User: What surface does this nanobody cover on its target, a DUF7768 domain-containing protein from the Terrabacteria group?

Target: MAMRRVIIESPYGKTVDGRQAGAIEIVRNVTYAQRAMAHSLSLGEAPYLSHLLYTQCLDDSDPVQRKQGIAAGRRWGDAAEVCAVYVDYGVTPGMKEGMKHHEQNRIGVAARSIGKNP

Starting nanobody: EVQLVESGGGLVQPGGSLRLSCAASGRTDSIFFMGWFRQAPGKGRELVASIFVARGRTYYPDSVEGRFTISRDNAKRMVYLQMNSLRAEDTAVYYCAALLDDDDKVSDWYWGQGTQVTVSS

Modelled complex:
């Protein structure tokens, strides 16, 4: 059985209450995203999480580059078979938009909890 | 602002069927995504079915695929879980859950109180 392609939704650095996340919150969200990726791998899935990838090579504070990264991530996400939403720190507006996009693209959505960071 | 009440749990023999119901009240117009979760003693909550309100897209994990079916009655504000071919390992408390899309804020799940399903000879 081939590994399912999974697009992961988790919080990153955009808008807690419509504002930019602080440095501590970004570190928390990156750590949590890494744990979500590892959890998906442990289920035998092929996970993809764009904010762990494109933020390493693009300047997320530049609106043009940020838009480019989001668009690229959405393009790969359209090939996913399942969307997995990791919900231990709530579901942000960006995550809700991602979930709705995946429904429109005929992809089912799993909700998962792995616990908050240690 | 949203209340969820599950019903339909009980004792059933292996191979049997049950239909769980979830009645939603309150700000139900804001619900965009619903699911059924289960929790066996000593384990975490596991999603067993989800459904989008808008287009009705569903999802099932492999453990229940082909045996469980989620459905929604928009007019009655009801969500159902049809469980067929039940096995002992399906024994758990089953929870209905919902996510709201009311504004640009972080959302948590709304949970029901749960209904016990026991599969035993």
């Amino acid at each position: 059985m081939a590994m399912r392609r999974v697009i992961i939704e988790s919080p990153y650095g955009k808008t807690v209450d419509g504002r930019q996340a602080g440095a501590i919150e970004i570190v928390r969200n990156v750590t949590y995203a890494q744990r979500a990726m590892a959890h998906s791998l442990s289920l035998g899935e092929a996970p993809y999480l764009s904010h762990l990838l494109y933020t390493q090579c693009l300047d997320d504070s530049d609106p043009v580059q940020r838009k480019q990264g989001i668009a690229a991530g959405r393009r790969w996400g359209d090939a996913a078979e399942v969307c997995a939403v990791y919900v231990d720190y709530g579901v942000t507006p960006g995550m809700k938009e991602g979930m709705k996009h995946h429904e429109q693209n005929r992809i089912g959505v799993a909700a998962r909890s792995i616990g908050k960071n240690p | 602002e949203v209340q969820l009440v599950e019903s339909g749990g009980g004792l059933v023999q292996p191979g049997g069927s049950l239909r769980l119901s979830c009645a939603a009240s309150g700000r139900t117009d804001s619900i965009f995504f619903m699911g059924w979760f289960r929790q066996a003693p000593g384990k975490g909550r596991e999603l067993v079915a989800s459904i989008f309100v808008a287009r009705g897209r569903t999802y099932y994990p492999d453990s229940v695929e082909g045996r469980f079916t989620i459905s929604r009655d928009n007019a009655k504000r009801m969500v159902y879980l049809q469980m067929n071919s039940l096995r002992a390992e399906d024994t758990a408390v089953y929870y209905c859950a919902a996510l709201l899309d009311d504004d640009d804020k972080v959302s948590d799940w709304y949970w029901g109180q749960g209904t016990q399903v026991t599969v035993s000879s």

Expert: It covers a strand at target G108 to A111, a helix bearing K96, M99, K100 and E103, and a loop around V91. Numbering is sequential along each chain, not an antibody scheme. All structures and binding effects here are computed estimates that await experimental confirmation.

User: Would you expect L99Y to help the binder engage the target?

Expert: No, it should greatly hinder engagement. L99 in CDR3 rests against target V91, and with tyrosine no reliable binding arrangement emerges. The larger, more polar ring may not fit.

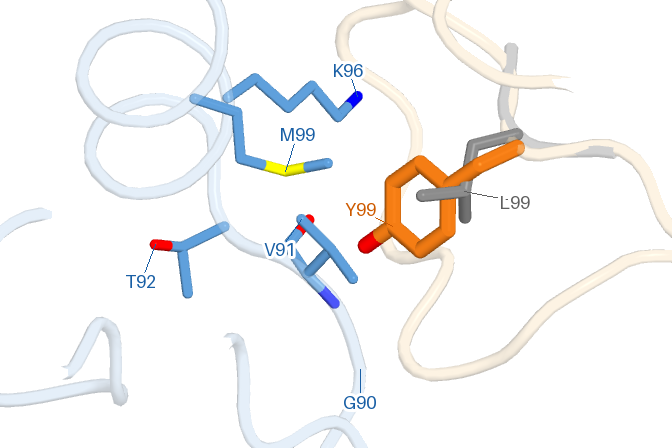
L99Y, laid onto the earlier pose near target V91, K96 and M99, with the old side chain gray, the new orange and target residues blue. Throughout, dashed lines are the polar contacts of just the one model drawn; the text goes by what most predictions agree on, which may be fewer bonds.

User: Tell me if L100E compromises binding.

Expert: It doesn't; predicted binding strengthens, making this the best design so far. Either side chain at this CDR3 position only grazes target K96, though binder D101 now meets that lysine. An acid may suit the lysine-bearing helix.

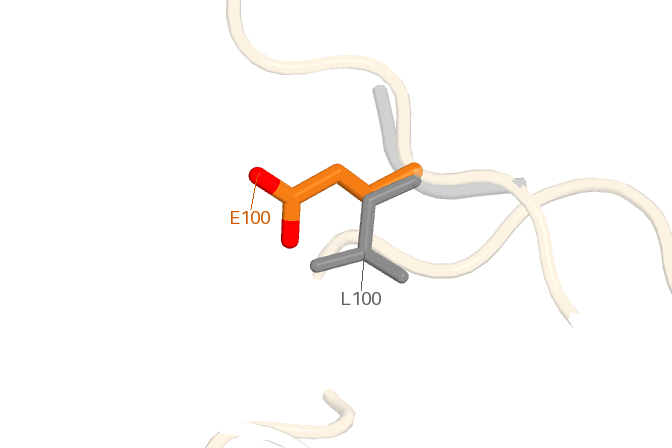
L100E, with no target residue close enough to draw.

User: Building on that, I wonder whether S50W makes a weaker binder.

Expert: Yes, a far weaker one in the prediction. S50 in CDR2 hydrogen-bonds to the backbone of target V109, whereas the variant cannot be placed with confidence. Tryptophan removes the hydroxyl and probably crowds the strand.

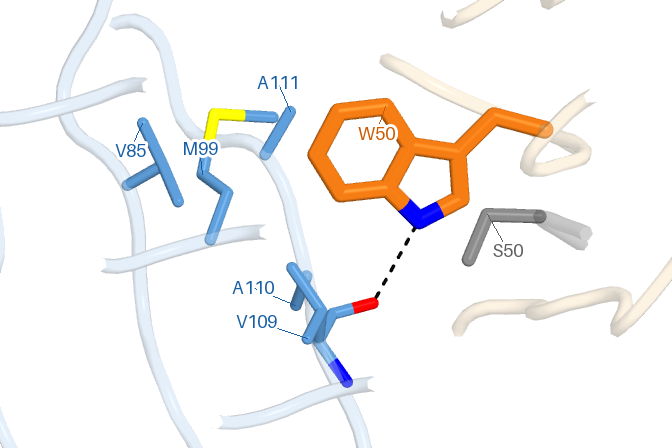
S50W beside target M99, V109, A110 and A111.

User: Does it bind better with F33Y+D103E+D104T+V106T?

Expert: Yes, it is predicted to, and all four edits carry forward. In CDR1, Y33 keeps phenylalanine's contacts with target M99 and V109, reaches A111, and adds hydrogen bonds to the V109 and A111 backbone.

In CDR3, binder E103 newly brushes target P93 and K100, while T104 stays peripheral. Binder T106 trades target V16 for V91, keeping G90 and T92. CDR2 also rearranges its bonds to target E103, with binder R55 gaining a salt bridge. The tyrosine hydroxyl is an appealing explanation, but no variant isolates it.

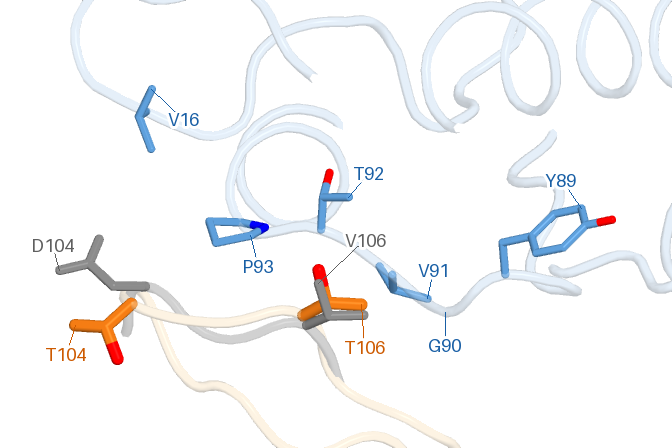
V106T and D104T near target V16 and the Y89 to P93 stretch.

User: Would S50M help or hurt the interaction?

Expert: Hurt, by the prediction. Methionine only skims target V109, losing serine's hydrogen bond. Target A111 also loses its bond to binder Y33 and its contact with framework L47. As with tryptophan, a small polar residue seems preferable.

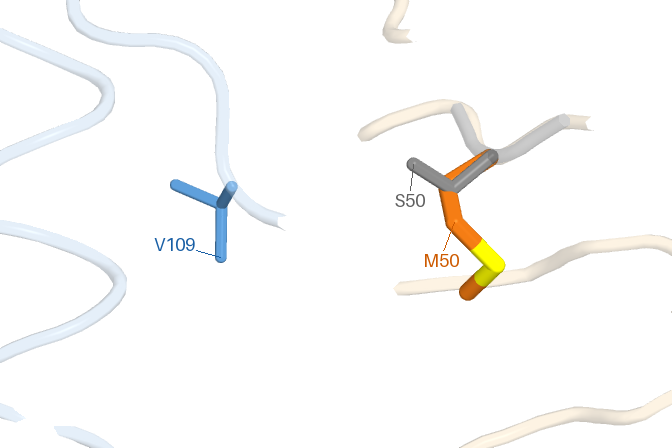
S50M next to target V109.

User: Would you expect F52M+L99I+D101S+T104N to help engagement?

Expert: No, it should hinder it severely. In CDR2, M52 keeps the ring's partners, target M99, E103 and V109. In CDR3, I99 retains target V91 but loses M99, S101 gives up a salt bridge to target K100, and N104 remains marginal. Poorer packing and the lost charge pair may both contribute.

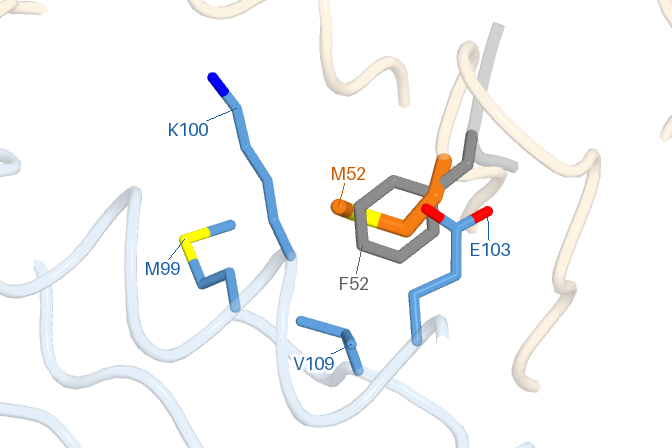
F52M among target M99, K100, E103 and V109.

User: Tell me if R57K compromises binding.

Expert: No, computed binding is about the same, so R57 stays. This CDR2 arginine forms a salt bridge with target E103 and bonds to its backbone, but sits near the positive target R106. Lysine touches both residues without those bonds. Less repulsion might offset the loss.

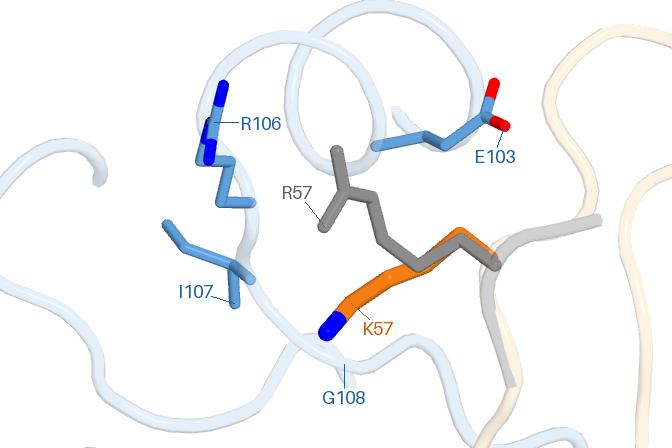
R57K beside target E103, R106, I107 and G108.

User: Might S50I+Y59T+L99F+E100N make it a weaker binder?

Expert: Yes, it is expected to be much weaker, with no dependable bound structure. The edits remove the S50 hydroxyl and CDR2's Y59 ring, which lies across target V82 and G108 to A110. They also enlarge binder L99 and neutralize E100. Earlier variants make position 50 a suspect, but the causes can't be separated.

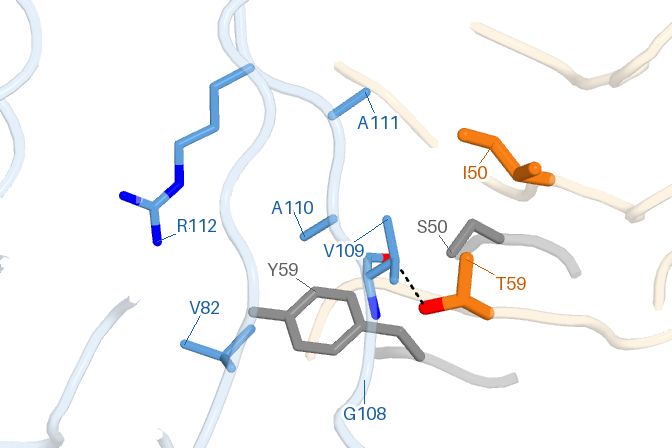
Y59T and S50I near target V82 and G108 to R112.

User: Does it bind better with F32K?

Expert: No, modelled binding is far worse. F32 in CDR1 lies against target K96, M99 and K100, while lysine finds no lasting contact. The ring probably covers the methionine and the lysines' hydrocarbon stems, where another positive charge would be repelled.

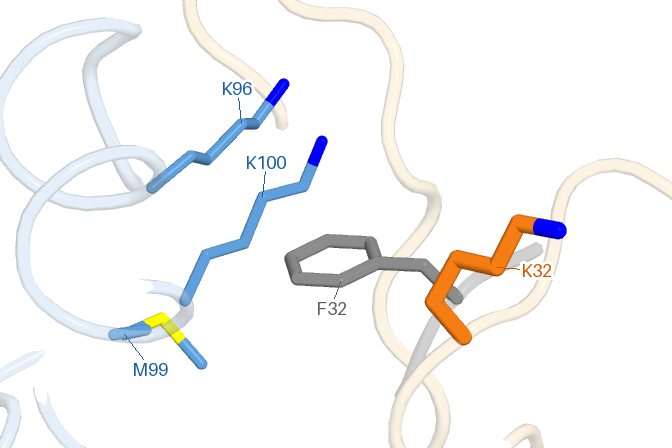
F32K by target K96, M99 and K100.

User: Would F32V+R55I+E103D+S107R help or hurt?

Expert: It should hurt badly, and no trustworthy complex emerges. The variant shrinks F32, removes R55's charge pairing with target E103, and shortens the binder's own E103. It also puts a bulky cation at CDR3's S107, which pairs backbones with target V91 and hydrogen-bonds to K96. Any of these could matter.

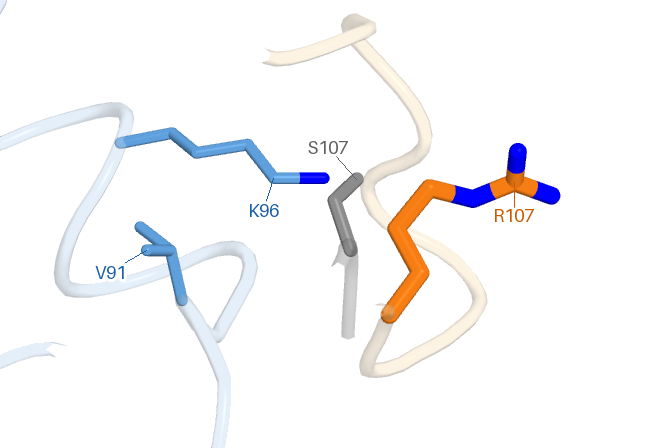
S107R, laid onto the earlier pose, with target V91 and K96.

User: Would you expect S50R+F52L+D101E+K105R to aid engagement?

Expert: No, it should impair it sharply, leaving the binder's placement uncertain. D101E and K105R preserve charge at positions that bond to target K100 and K96, respectively. F52L removes a ring from the helix, and S50R puts bulk beside target V109. That last edit fits the pattern at position 50, without proving the cause.

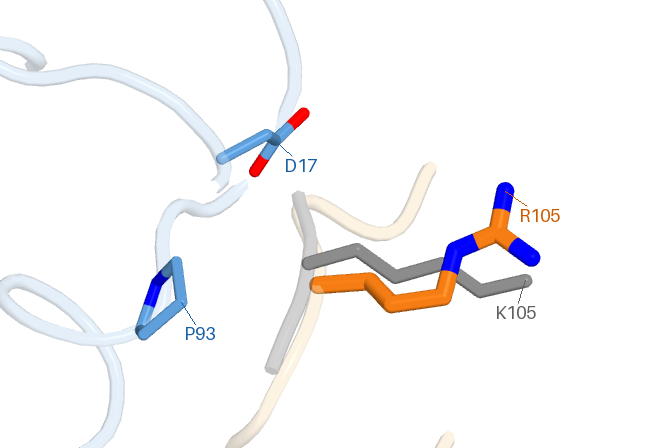
K105R near target D17 and P93.

User: Tell me whether R55G compromises binding.

Expert: No, predicted binding is essentially intact, and the best design so far is unchanged. Glycine makes no steady contact, and the salt bridges from binder R55 and R57 to target E103 both disappear. Those charge pairs apparently contribute little.

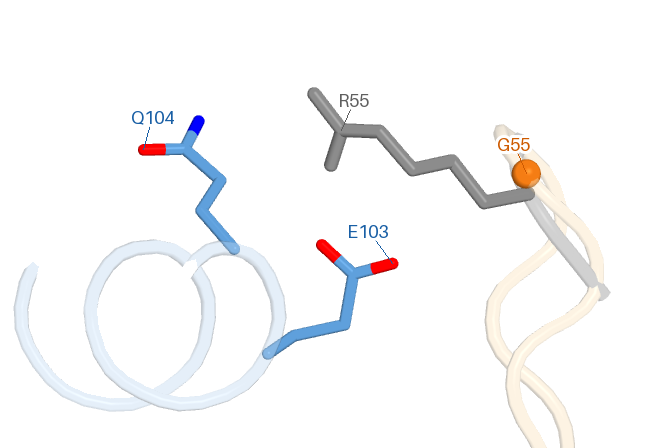
R55G by target E103 and Q104.

User: I was wondering whether Y33K weakens the binder.

Expert: Yes, computed binding is far weaker. Lysine keeps only target M99, losing tyrosine's packing and hydrogen bonds at V109 and A111. Binder S50 and W109 also lose their strand contacts, and R57 its salt bridge. The tyrosine seems to steady its neighbours too.

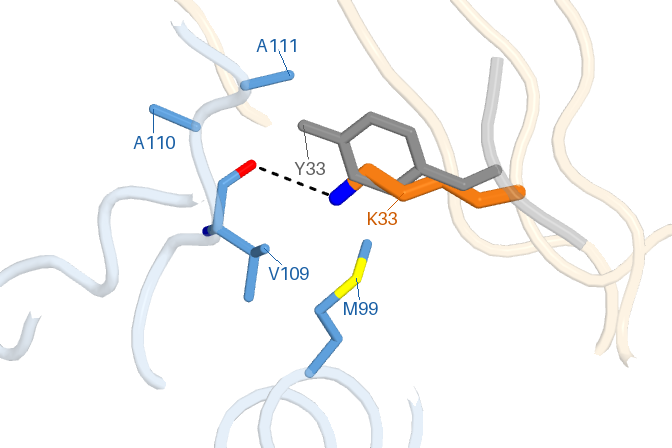
Y33K among target M99, V109, A110 and A111.

User: Is binding better with F32Q+F52L+R57D+S107E?

Expert: No, it is predicted to be much worse, without a credible docked arrangement. Two binder rings that cover target M99 are gone, D57 would put an acid near target E103, and E107 replaces the small serine beside target V91. Lost aromatic packing is plausible, though not isolated.

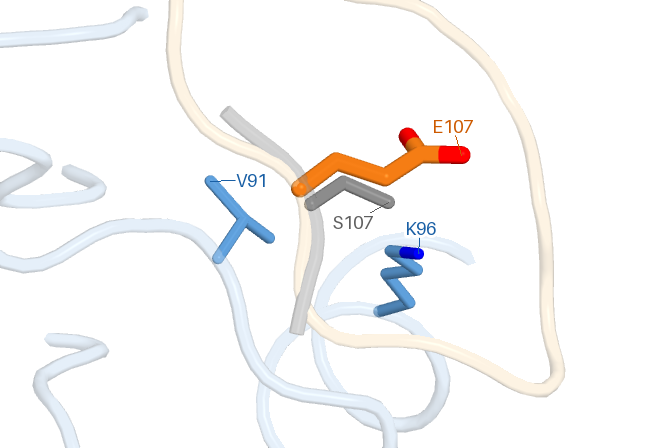
S107E with target V91 and K96.

User: Would W109L help or hurt the interaction?

Expert: Help, the prediction says, so it joins the best design so far. At the end of CDR3, tryptophan touches target V87 and A111; leucine keeps only V87, and binder L47 also loses A111. These contacts don't explain the gain.

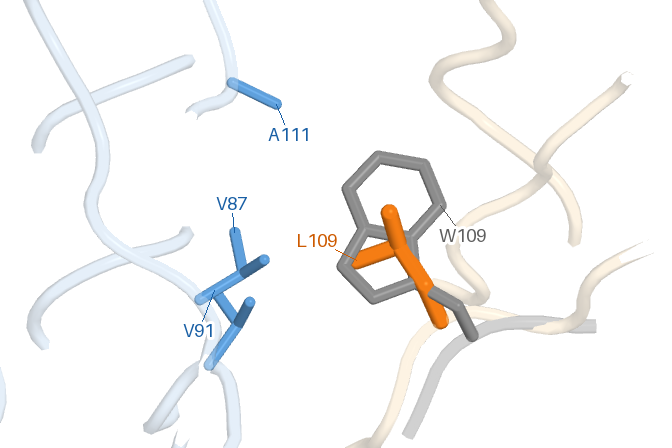
W109L near target V87, V91 and A111.

User: Would you expect T106L to help it engage?

Expert: No, modelled engagement seems unaffected, so T106 stays. Threonine lies along target G90, V91 and T92, while leucine meets V16 and G90. This position appears to tolerate different ways of packing.

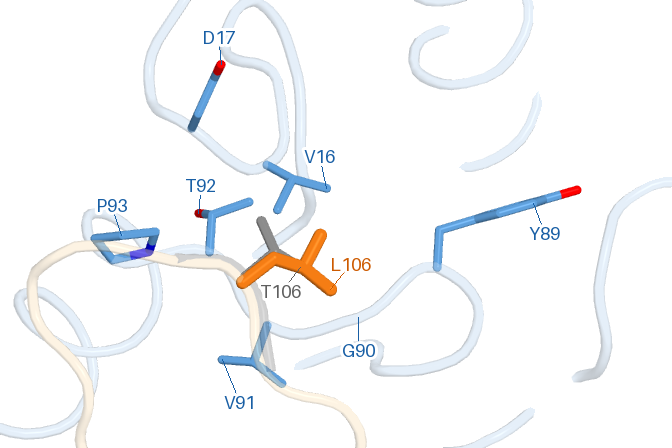
T106L near target V16, D17 and Y89 to P93.

User: Which design is best overall?

Expert: The one carrying F33Y+L100E+D103E+D104T+V106T+W109L, predicted to bind far better than the start, with a confidently modelled interface.

Final nanobody: EVQLVESGGGLVQPGGSLRLSCAASGRTDSIFYMGWFRQAPGKGRELVASIFVARGRTYYPDSVEGRFTISRDNAKRMVYLQMNSLRAEDTAVYYCAALEDDETKTSDLYWGQGTQVTVSS

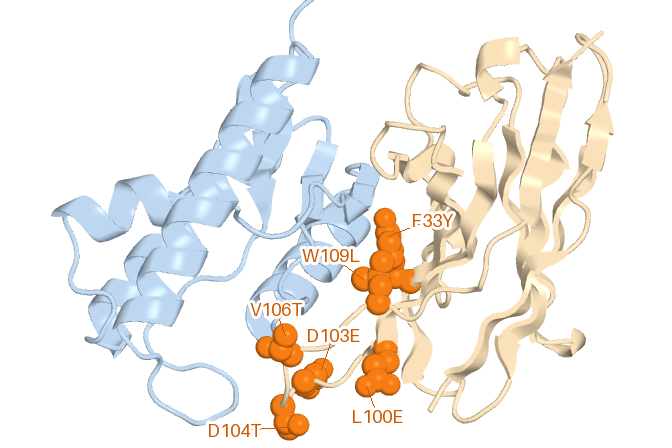
The final complex, target pale blue and binder pale orange, with side chains that differ from the start as orange spheres.

User: What does this target want from a binder?

Expert: Along the target strand, the predictions favor hydroxyls that bond to its backbone, from binder Y33 and a small S50, with Y59 packed alongside. Around target M99 and V91, they favor binder rings F32 and F52 and aliphatic L99. The target's lysines suit an acidic CDR3: E100 helps, and binder D101 and E103 both pair with target K100 in the final design. Binder S107 holds the V91 loop, and leucine is preferred to tryptophan at binder 109.

Binder positions 55, 57 and 106 look more forgiving. The predictions argue against bulk at 50, lysine at 32 or 33, and tyrosine at 99.